# Antibody Fv variants against a phage tail assembly protein

The target is a phage tail assembly protein from Alteromonadales.

Target sequence: MTEIIKLTFPVTVDGHEYAELNMRRPKVRDRLMVDKADISESESEIRYFSHLCEVSPDIIEELDWSDFVKLREALQAFLVSRPSV

Starting Fv, numbered sequentially along each chain: VH: EVQLQESGPSLVKPSQTLSLTCSVTGDYSPLLDPSWIRKFPGNKLEYMGYISFFGYKDYHPSLKSRISITRDTSKNQYYLQLNSVTTEDTATYYCASFFGTVWGAGTTVTVSS VL: DIVLTQSPATLSVTPGDSVSLSCRASQSIVEHLHWYQQKSHESPRLLIKYTDELLSGIPSRFSGSGSGTDFTLSINSVETEDFGMYFCQQLVSEPPTFGGGTKLEIK

Modelled complex:
């Protein structure tokens, strides 16, 4: 399952414009990969979203704060809701 | 369902530290990202700050010098400390999900001699 | 900080009236305005996110509109359960900020 996040402020990195991101449902390994990195909390968040959206961390780093907040909202919705059988 | 509940003293003296606890219960996902919001007499709301799932903290600039938000993930508790309080810190204090979908009942704190 | 100015401060109406509550931002927030209701002795309740997206369970008599700096919450045919405080909030720039509120009261 993926969630589409439309960006209010599209990002251009390396000549590619991103007007939306697609976030997949988190797996335990996604958290473990970030936990092993021994990096700051904010860098951990960026790397985590980079993994879930399958984009370079540069894309996440260039997001407008309000669009980054949308990523947090989408992630919370995945983890609050239980998957159906 | 997820429930949030604030607890702490209802009366604090000026210059002391206000300490509040937000307890999370129910079918909780770890990414609730609780924030602290207060409502002053006169119905003005102020966003105070939050702590993310990864421990990132964001504080309102006007409070940054005297606020601390921390957590104990093993207890599903989130803590607010506000140092050097004055009577102007008298308010009802809420914890809520960052996106405002779940709110605690609020706890009223009076700062008075 | 982005300042949100709500008007009027108090709106006295009779049940059945239709009303509009204003929220004006000090700079463009595009469509990132959210509306809360707070009844007496209750916690705030999110009604509308992103200007016009009603949350599940919110009556269809509530609607939102606007963009940029000028936003409106409309209630068609106010019911007795609608009286209370209404707040707007922006989540475009840090820090998140709220408007000063509009009190909707019975005339």
């Amino acid at each position: 399952m993926t969630e589409i996040i439309k960006l209010t402020f599209p990002v251009t990195v390396d000549g590619h414009e991103y007007a939306e991101l697609n976030m997949r449902r988190p797996k335990v390994r996604d958290r473990l990969m970030v936990d092993k990195a021994d990096i700051s909390e904010s860098e951990s968040e960026i790397r985590y979203f980079s993994h879930l959206c399958e984009v370079s961390p540069d894309i996440i780093e260039e997001l407008d704060w309000s669009d980054f907040v949308k990523l947090r909202e989408a992630l919370q919705a995945f983890l609050v809701s239980r998957p159906s059988v | 369902e997820v429930q949030l509940q604030e607890s702490g003293p209802s009366l604090v003296k000026p210059s002391q530290t206000l300490s509040l606890t937000c307890s999370v219960t129910g079918d909780y996902s770890p990414l609730l990202d609780p924030s602290w919001i207060r409502k002053f007499p006169g119905n003005k709301l102020e966003y105070m700050g939050y702590i993310s799932f990864f421990g990132y903290k964001d504080y309102h600039p006007s409070l940054k010098s005297r606020i601390s938000i921390t957590r104990d993930t093993s207890k599903n508790q989130y803590y607010l400390q506000l140092n050097s309080v004055t009577t102007e810190d008298t308010a009802t204090y809420y914890c809520a999900s960052f996106f405002g979908t779940v709110w605690g009942a609020g706890t009223t704190v009076t700062v008075s001699s | 900080d982005i300042v949100l100015t709500q008007s009027p401060a108090t709106l006295s109406v009779t049940p059945g009236d239709s009303v509009s509550l204003s929220c004006r931002a000090s700079q463009s927030i595009v469509e990132h305005l959210h509306w809360y209701q707070q009844k007496s002795h209750e916690s705030p309740r999110l009604l509308i996110k992103y200007t016009d997206e009603l949350l599940s369970g919110i009556p269809s008599r509530f609607s939102g509109s606007g963009s940029g700096t000028d936003f409106t919450l409309s209630i068609n045919s106010v019911e007795t359960e609608d009286f209370g405080m209404y707040f707007c909030q922006q989540l475009v720039s840090e820090p998140p900020t709220f408007g000063g509120g509009t009190k909707l009261e019975i005339k």

All structures and binding effects described here are computed predictions, not measurements.

## Heavy-chain Tyr50→Lys and Phe99→Leu

In the starting design, our first reference, Tyr50 hydrogen-bonds to target Arg72, while Phe99 lies against target Val69, Arg72, Glu73 and Gln76. The predicted effect of replacing both is unfavorable, so the reference stays.

The variant cannot be placed reliably on the target. Lysine may put a positive charge beside target Arg72, but that is an inference from chemistry alone.

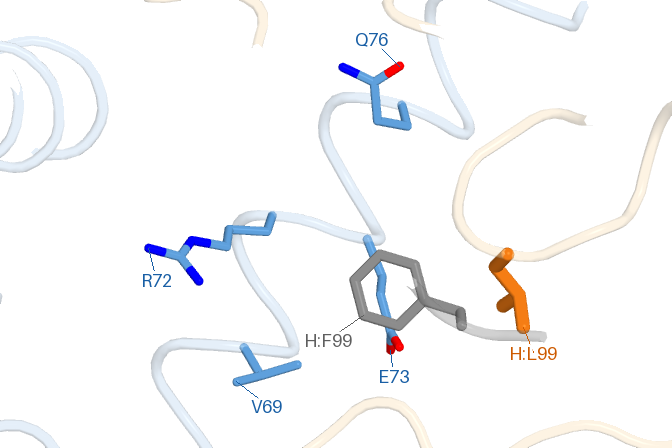
Heavy-chain Phe99→Leu near target Val69, Arg72, Glu73 and Gln76, with the old side chain gray, the new one orange and target residues blue. Here and below, any dashes link polar atoms that lie close in one sampled model; a bond that most other predictions lack is treated as absent in the text.

## Heavy-chain Leu31→Tyr and Tyr56→Val

Leu31 touches target Leu75 and Leu79, and Tyr56 rests on target Ser42. For this variant, predicted binding improves, and it becomes the reference.

Tyr31 keeps target Leu79, and Val56 meets target Glu41 and Glu45. Target Glu45 gains a hydrogen bond from heavy-chain Ser52 and no longer sits close to the similarly charged heavy-chain Asp33. These changes may outweigh the lost hydrogen bond between heavy-chain Tyr50 and target Arg72.

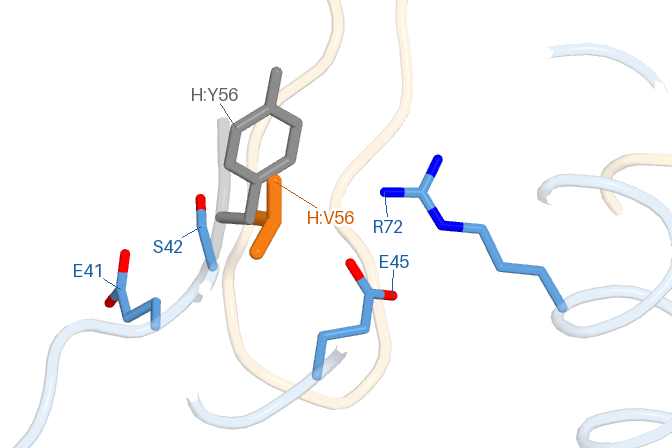
Heavy-chain Tyr56→Val with target Glu41, Ser42, Glu45 and Arg72.

## Heavy-chain Phe53→Leu and light-chain Val92→Phe

Phe53 contacts target Arg31 and Leu79, and Val92 contacts target Ser66. With these replacements, the complex is expected to form more readily, and both enter the reference.

Leu53 only grazes the target, and heavy-chain Ser52 loses its hydrogen bond. However, Phe92 adds contact with target Phe9, and light-chain Glu31 forms a salt bridge with target Lys70. Burying two aromatic rings together could help, though neither replacement is tested alone.

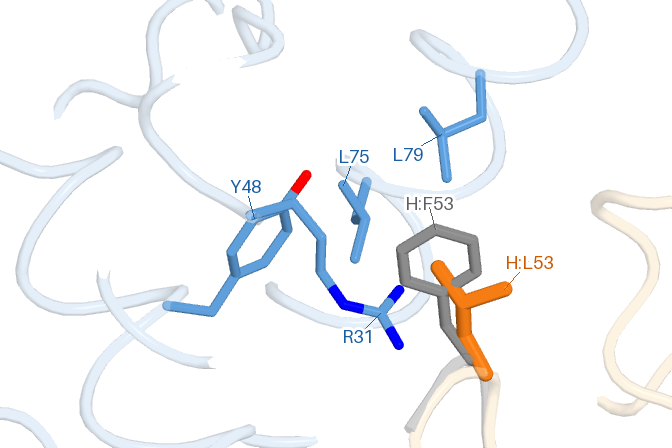
Heavy-chain Phe53→Leu with target Arg31, Tyr48, Leu75 and Leu79.

## Heavy-chain Leu32→Asn and Phe99→His

Leu32 brushes target Gln76, while Phe99 covers target Val69, Arg72 and Glu73. Introducing both replacements keeps predicted affinity about the same, and the reference stands.

Asn32 remains peripheral. His99 gives up target Val69 and Arg72 but hydrogen-bonds to target Glu73, so polar contact may compensate for lost packing.

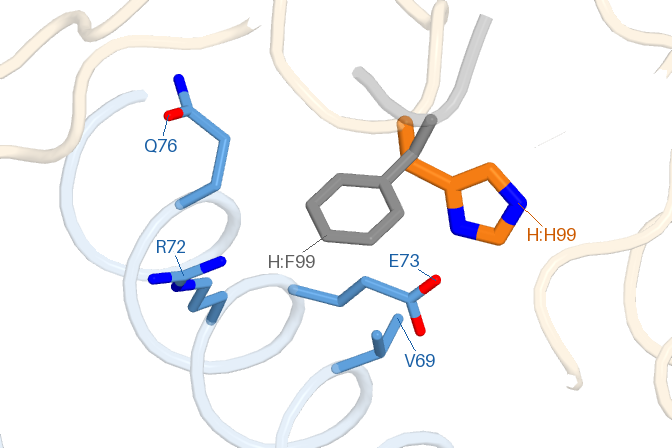
Heavy-chain Phe99→His with target Val69, Arg72, Glu73 and Gln76.

## Heavy-chain Leu32→Ser and light-chain Ser93→Phe

Leu32 and Ser93 make only glancing contact, with target Gln76 and Trp65 respectively. In a word, the prediction is worse, and neither replacement is kept.

The new residues are equally marginal. Elsewhere, light-chain Glu31 loses its salt bridge while light-chain Glu94 gains a hydrogen bond to target Trp65. These contacts offer no clear explanation.

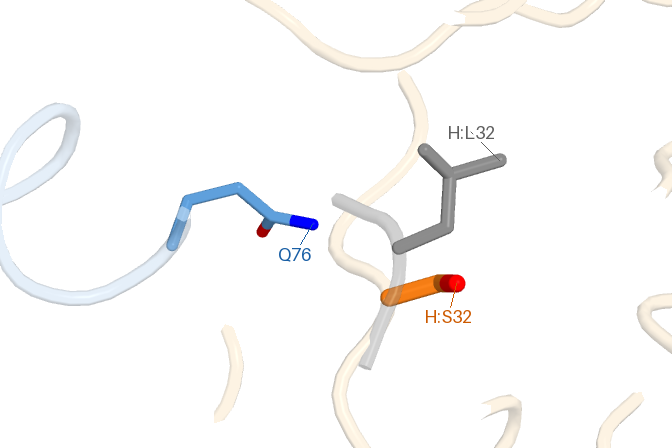
Heavy-chain Leu32→Ser beside target Gln76.

## Heavy-chain Phe54→Leu and light-chain His32→Ser

Phe54 nestles among target Arg31, Val34, Ser44, Glu45 and Tyr48. His32 hydrogen-bonds to target Thr8 and touches target Ser66. The computed effect on binding is unfavorable, leaving the reference unchanged.

Leu54 loses target Val34 and Ser44, Ser32 makes no lasting contact, and light-chain Glu31 loses its salt bridge. Both smaller side chains probably fit their sites less fully.

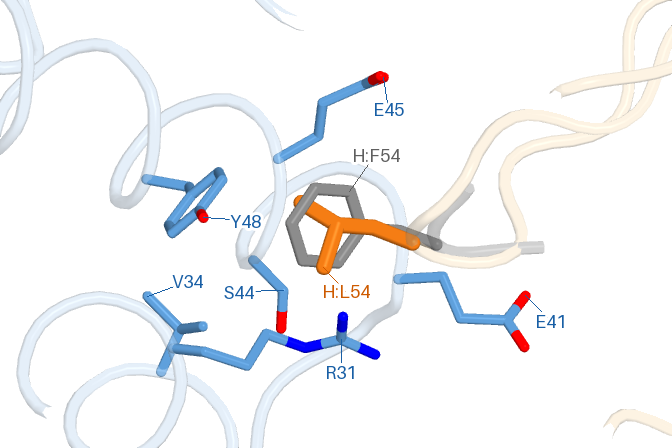
Heavy-chain Phe54→Leu with target Arg31, Val34, Ser44, Glu45 and Tyr48.

## Heavy-chain Phe54→Lys and light-chain Pro96→Phe

Phe54 occupies the site between target Arg31 and Tyr48, and Pro96 lies against target Trp65. For this variant, predicted binding deteriorates sharply, and the reference stays.

No dependable binding arrangement emerges. Lysine trades a flat, nonpolar ring for a flexible, charged chain, while removing proline could reshape light-chain CDR3. Either might be responsible.

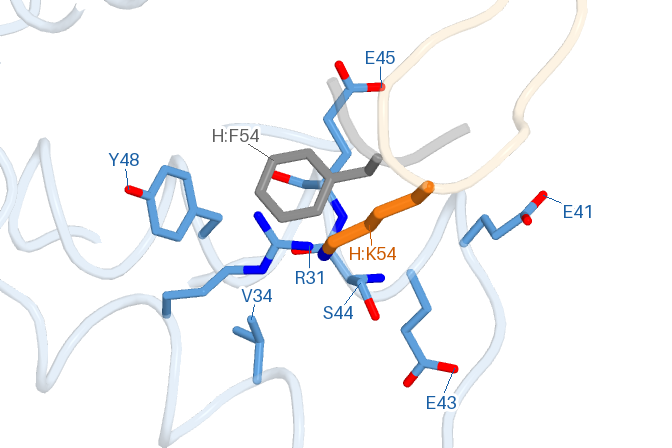
Heavy-chain Phe54→Lys, laid onto the reference pose, near target Arg31, Val34, Glu45 and Tyr48.

## Heavy-chain Tyr28→Trp and Tyr31→Val

Tyr28 has no persistent target contact, and Tyr31 touches target Leu79. After these replacements, the complex is predicted to form more readily, making this the new reference.

Neither new residue holds a steady contact. Instead, heavy-chain Asp33 forms a salt bridge with target Arg72, and heavy-chain Ser52 and Thr101 hydrogen-bond to target Glu45 and Gln76 respectively. The benefit may be indirect, through how heavy-chain CDR1 settles.

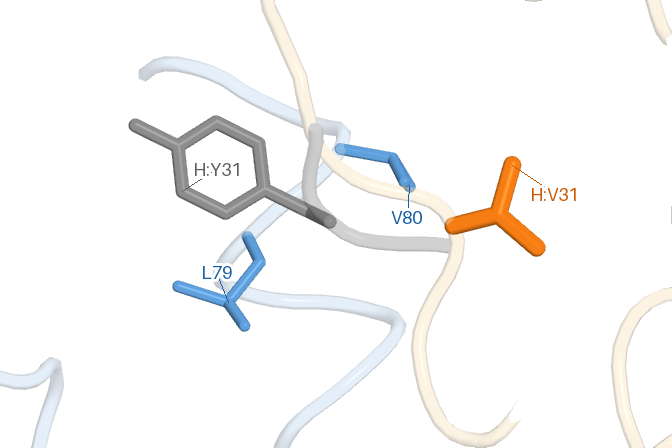
Heavy-chain Tyr31→Val near target Leu79 and Val80.

## Heavy-chain Asp58→Val and light-chain Val30→Tyr

Asp58 makes no stable target contact, while Val30 touches target Thr8. Introducing this pair leaves modelled affinity roughly unchanged, and it is not adopted.

Val58 stays out of contact. Tyr30 extends to target Phe9, but light-chain Pro96 loses target Trp65, so gains and losses may cancel.

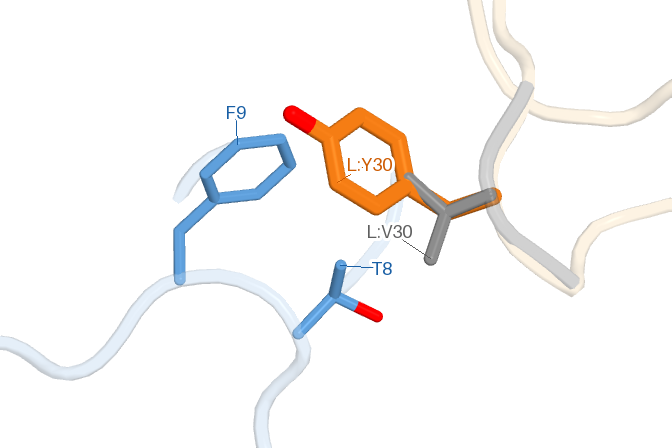
Heavy-chain Asp58→Val's partner replacement, light-chain Val30→Tyr, with target Thr8 and Phe9.

## Heavy-chain Leu32→Phe and Gly55→Gln

Leu32 now rests against target Leu75 and Gln76, while Gly55 skims target Glu41. The one-word forecast is worse, so the reference holds.

Phe32 contacts target Val80 instead, and Gln55 remains marginal. Heavy-chain Asp58 takes over the salt bridge to target Arg72 from Asp33, and heavy-chain Thr101 loses its hydrogen bond. The larger ring may displace the loop.

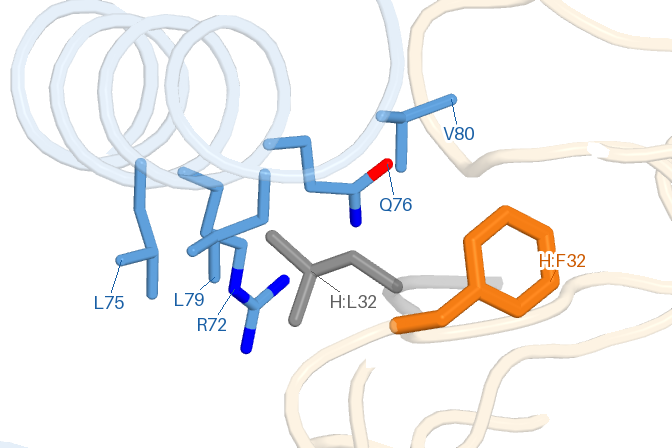
Heavy-chain Leu32→Phe with target Arg72, Leu75, Gln76, Leu79 and Val80.

## Heavy-chain Leu32→Arg and Phe54→Tyr

Leu32 contacts target Leu75 and Gln76, and Phe54 contacts target Arg31, Ser44, Glu45 and Tyr48. The predicted effect is strongly unfavorable, and both replacements are dropped.

The binding geometry is too uncertain to assign contacts. Arginine may suit the nonpolar surface around target Leu75 poorly, or tyrosine's hydroxyl may not fit at position 54.

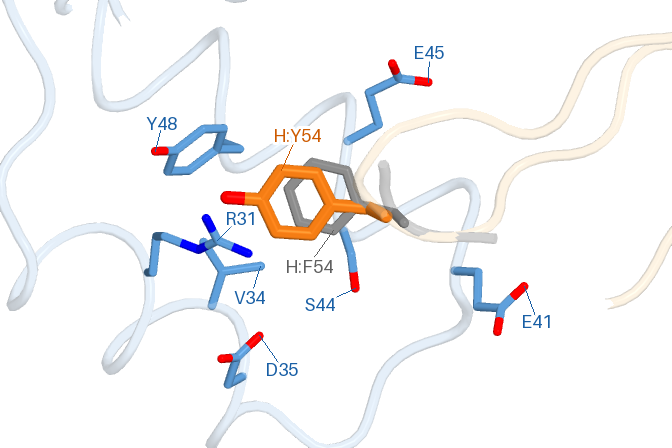
Heavy-chain Phe54→Tyr with target Arg31, Val34, Asp35, Glu45 and Tyr48.

## Heavy-chain Phe99→Leu and light-chain Glu31→Gln

Phe99 touches target Val69 and Glu73, and Glu31 forms a salt bridge with target Lys70. For this variant, binding probably persists about unchanged, and the reference is retained.

Leu99 keeps only target Glu73, and Gln31 grazes target Thr8 and Lys70. Both the ring and the salt bridge appear dispensable here. This points toward heavy-chain Tyr50→Lys as the first variant's problem, although the backgrounds differ.

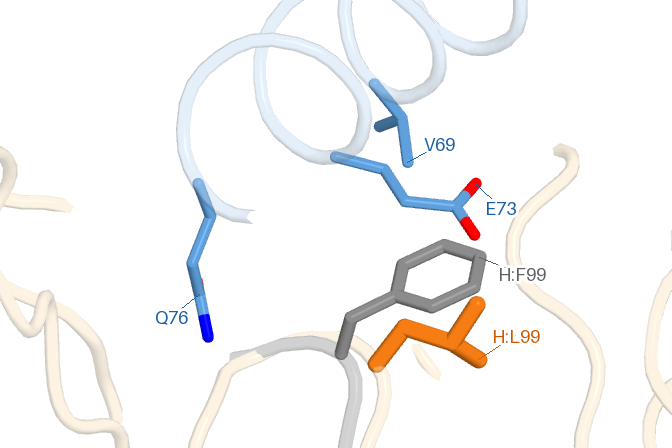
Heavy-chain Phe99→Leu with target Val69, Glu73 and Gln76.

## Heavy-chain Gly55→Lys and light-chain Glu31→Ile

Gly55 lies at the edge of target Glu41, and Glu31 pairs with target Lys70. With these replacements, the complex is expected to form less readily, so neither is carried forward.

Lys55 gains no salt bridge, Ile31 loses steady contact, and heavy-chain Asp33 and Thr101 lose their polar links to the target. Those links also vanished alongside Gly55→Gln, suggesting that glycine's backbone flexibility may matter.

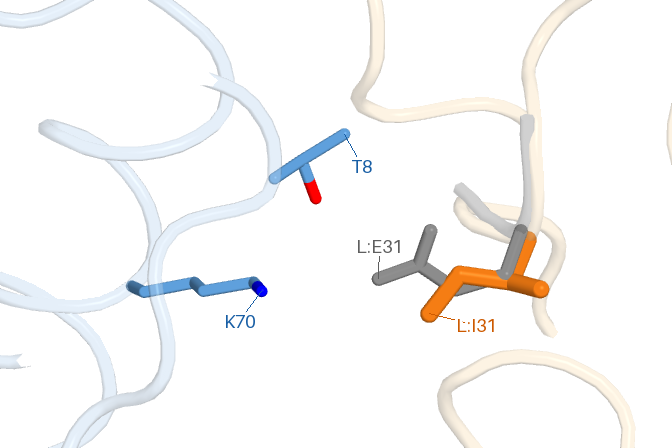
Light-chain Glu31→Ile near target Thr8 and Lys70.

## Heavy-chain Asp33→Ser and light-chain His32→Asn

Asp33 bridges to target Arg72 but also sits near the like charge of target Glu45. His32 engages target Thr8 and Ser66. Introducing both replacements lowers predicted affinity, and the reference stays.

Ser33 and Asn32 only brush target Gln76 and Ser66 respectively. Heavy-chain Asp58 picks up target Arg72, but heavy-chain Tyr50, Ser52 and Thr101 lose hydrogen bonds. Relieving the repulsion apparently cannot repay these losses.

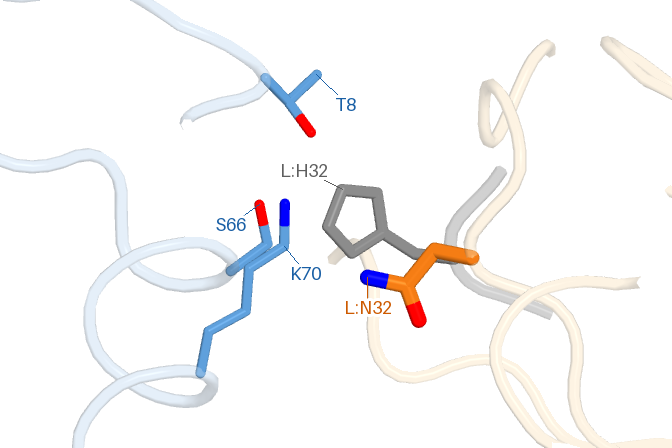
Light-chain His32→Asn with target Thr8, Ser66 and Lys70.

## Heavy-chain Leu53→Gln and light-chain His32→Tyr

Leu53 lightly touches target Arg31, Leu75 and Leu79, while His32 hydrogen-bonds to target Thr8 and contacts target Ser66. Put briefly, the prediction is much worse, and the pair is set aside.

Gln53 hydrogen-bonds to target Arg31, and Tyr32 to target Thr8, Asp67 and Lys70. Heavy-chain Ser52 and light-chain Glu31 lose their polar contacts, but that hardly explains so large a decline. New hydrogen bonds do not guarantee a better prediction.

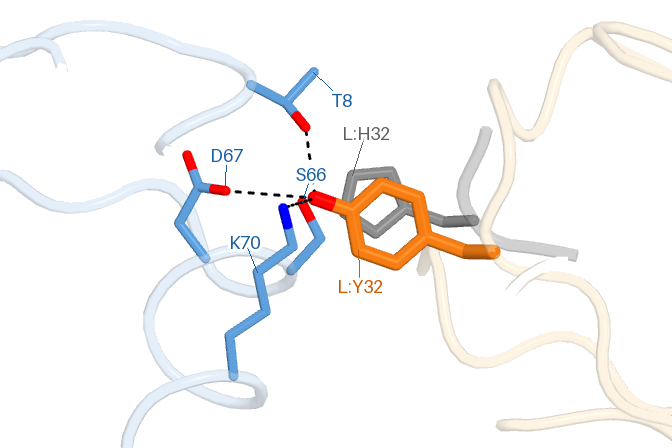
Light-chain His32→Tyr with target Thr8, Ser66, Asp67 and Lys70.

## Heavy-chain Leu32→Tyr and light-chain His32→Thr

Leu32 sits against target Leu75 and Gln76, and His32 against target Thr8 and Ser66. The modelled effect on binding is unfavorable, so the reference remains.

Tyr32 exchanges target Leu75 for Val80, and Thr32 holds no steady contact. Heavy-chain Asp33 and light-chain Glu31 both lose their salt bridges. As with phenylalanine, a ring at heavy-chain position 32 may unsettle neighboring Asp33.

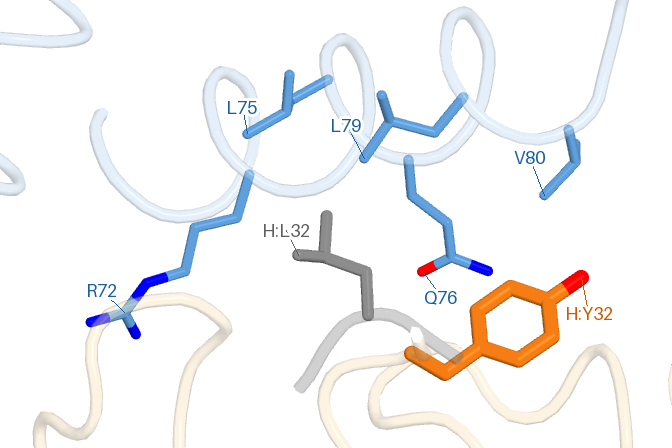
Heavy-chain Leu32→Tyr with target Arg72, Leu75, Gln76, Leu79 and Val80.

## Heavy-chain Ser29→Asp and Phe54→Asn

Ser29 hydrogen-bonds to the backbone of target Leu79 and touches target Val80. Phe54 lies among target Arg31, Ser44, Glu45 and Tyr48. For this variant, predicted binding deteriorates greatly, and it is not adopted.

The binder shifts position. Asp29 touches target Leu79 without the hydrogen bond, and Asn54 hydrogen-bonds to the backbone of target Glu41 and Ser42. Heavy-chain Asp33, Tyr50 and Ser52 lose their polar links, suggesting that one or both original residues help position the heavy chain.

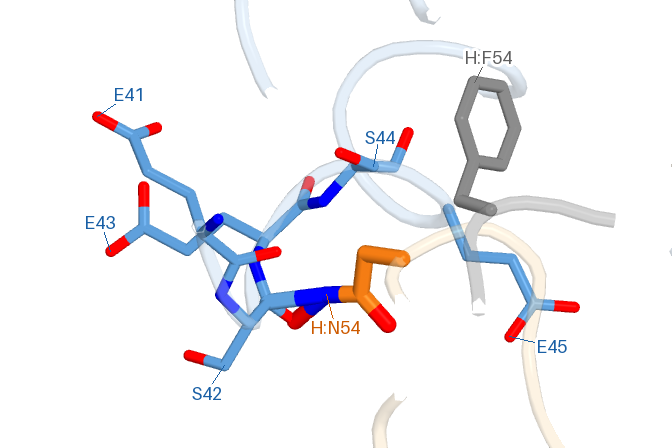
Heavy-chain Phe54→Asn, with the old binder laid onto the new pose, near target Glu41, Ser42, Ser44 and Glu45.

## The final design

The best design carries heavy-chain Tyr28→Trp, Leu31→Val (by way of tyrosine), Phe53→Leu and Tyr56→Val, plus light-chain Val92→Phe. Its predicted binding is far better than the starting design's, and its modelled interface is moderately confident.

Final sequence: VH: EVQLQESGPSLVKPSQTLSLTCSVTGDWSPVLDPSWIRKFPGNKLEYMGYISLFGVKDYHPSLKSRISITRDTSKNQYYLQLNSVTTEDTATYYCASFFGTVWGAGTTVTVSS VL: DIVLTQSPATLSVTPGDSVSLSCRASQSIVEHLHWYQQKSHESPRLLIKYTDELLSGIPSRFSGSGSGTDFTLSINSVETEDFGMYFCQQLFSEPPTFGGGTKLEIK

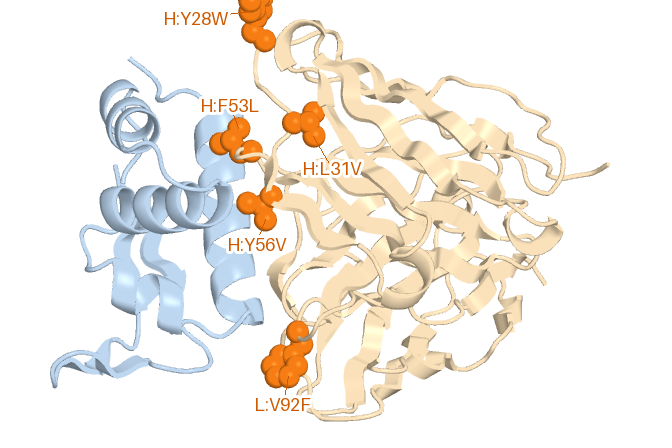
The final complex, with the target pale blue, the binder pale orange and side chains that differ from the start as orange spheres.

## What this target wants from a binder

Every replacement came with a partner, so these preferences are inferences. On the heavy chain, the predictions favor Phe54 against target Arg31, Ser44, Glu45 and Tyr48, and a medium-sized nonpolar Leu32 against target Leu75 and Gln76. They also favor a polar network: Asp33 and Tyr50 to target Arg72, Ser52 to target Glu45, Thr101 to target Gln76, and Ser29 to the backbone of target Leu79.

On the light chain, they favor His32 at target Thr8 and Ser66, and Phe92 beside target Phe9. Light-chain Lys49 and Tyr50 at target Glu73, and heavy-chain Phe98 at target Trp65 and Val69, also carry the interface but were never varied. Heavy-chain position 99 appears to tolerate leucine or histidine, and light-chain positions 30 and 31 accept tyrosine and glutamine respectively.

The predictions argue against replacing heavy-chain Phe54, Gly55 or light-chain His32, placing lysine at heavy-chain position 50, or putting a ring or arginine at heavy-chain position 32. They favor preserving the existing polar network over adding contacts at its expense.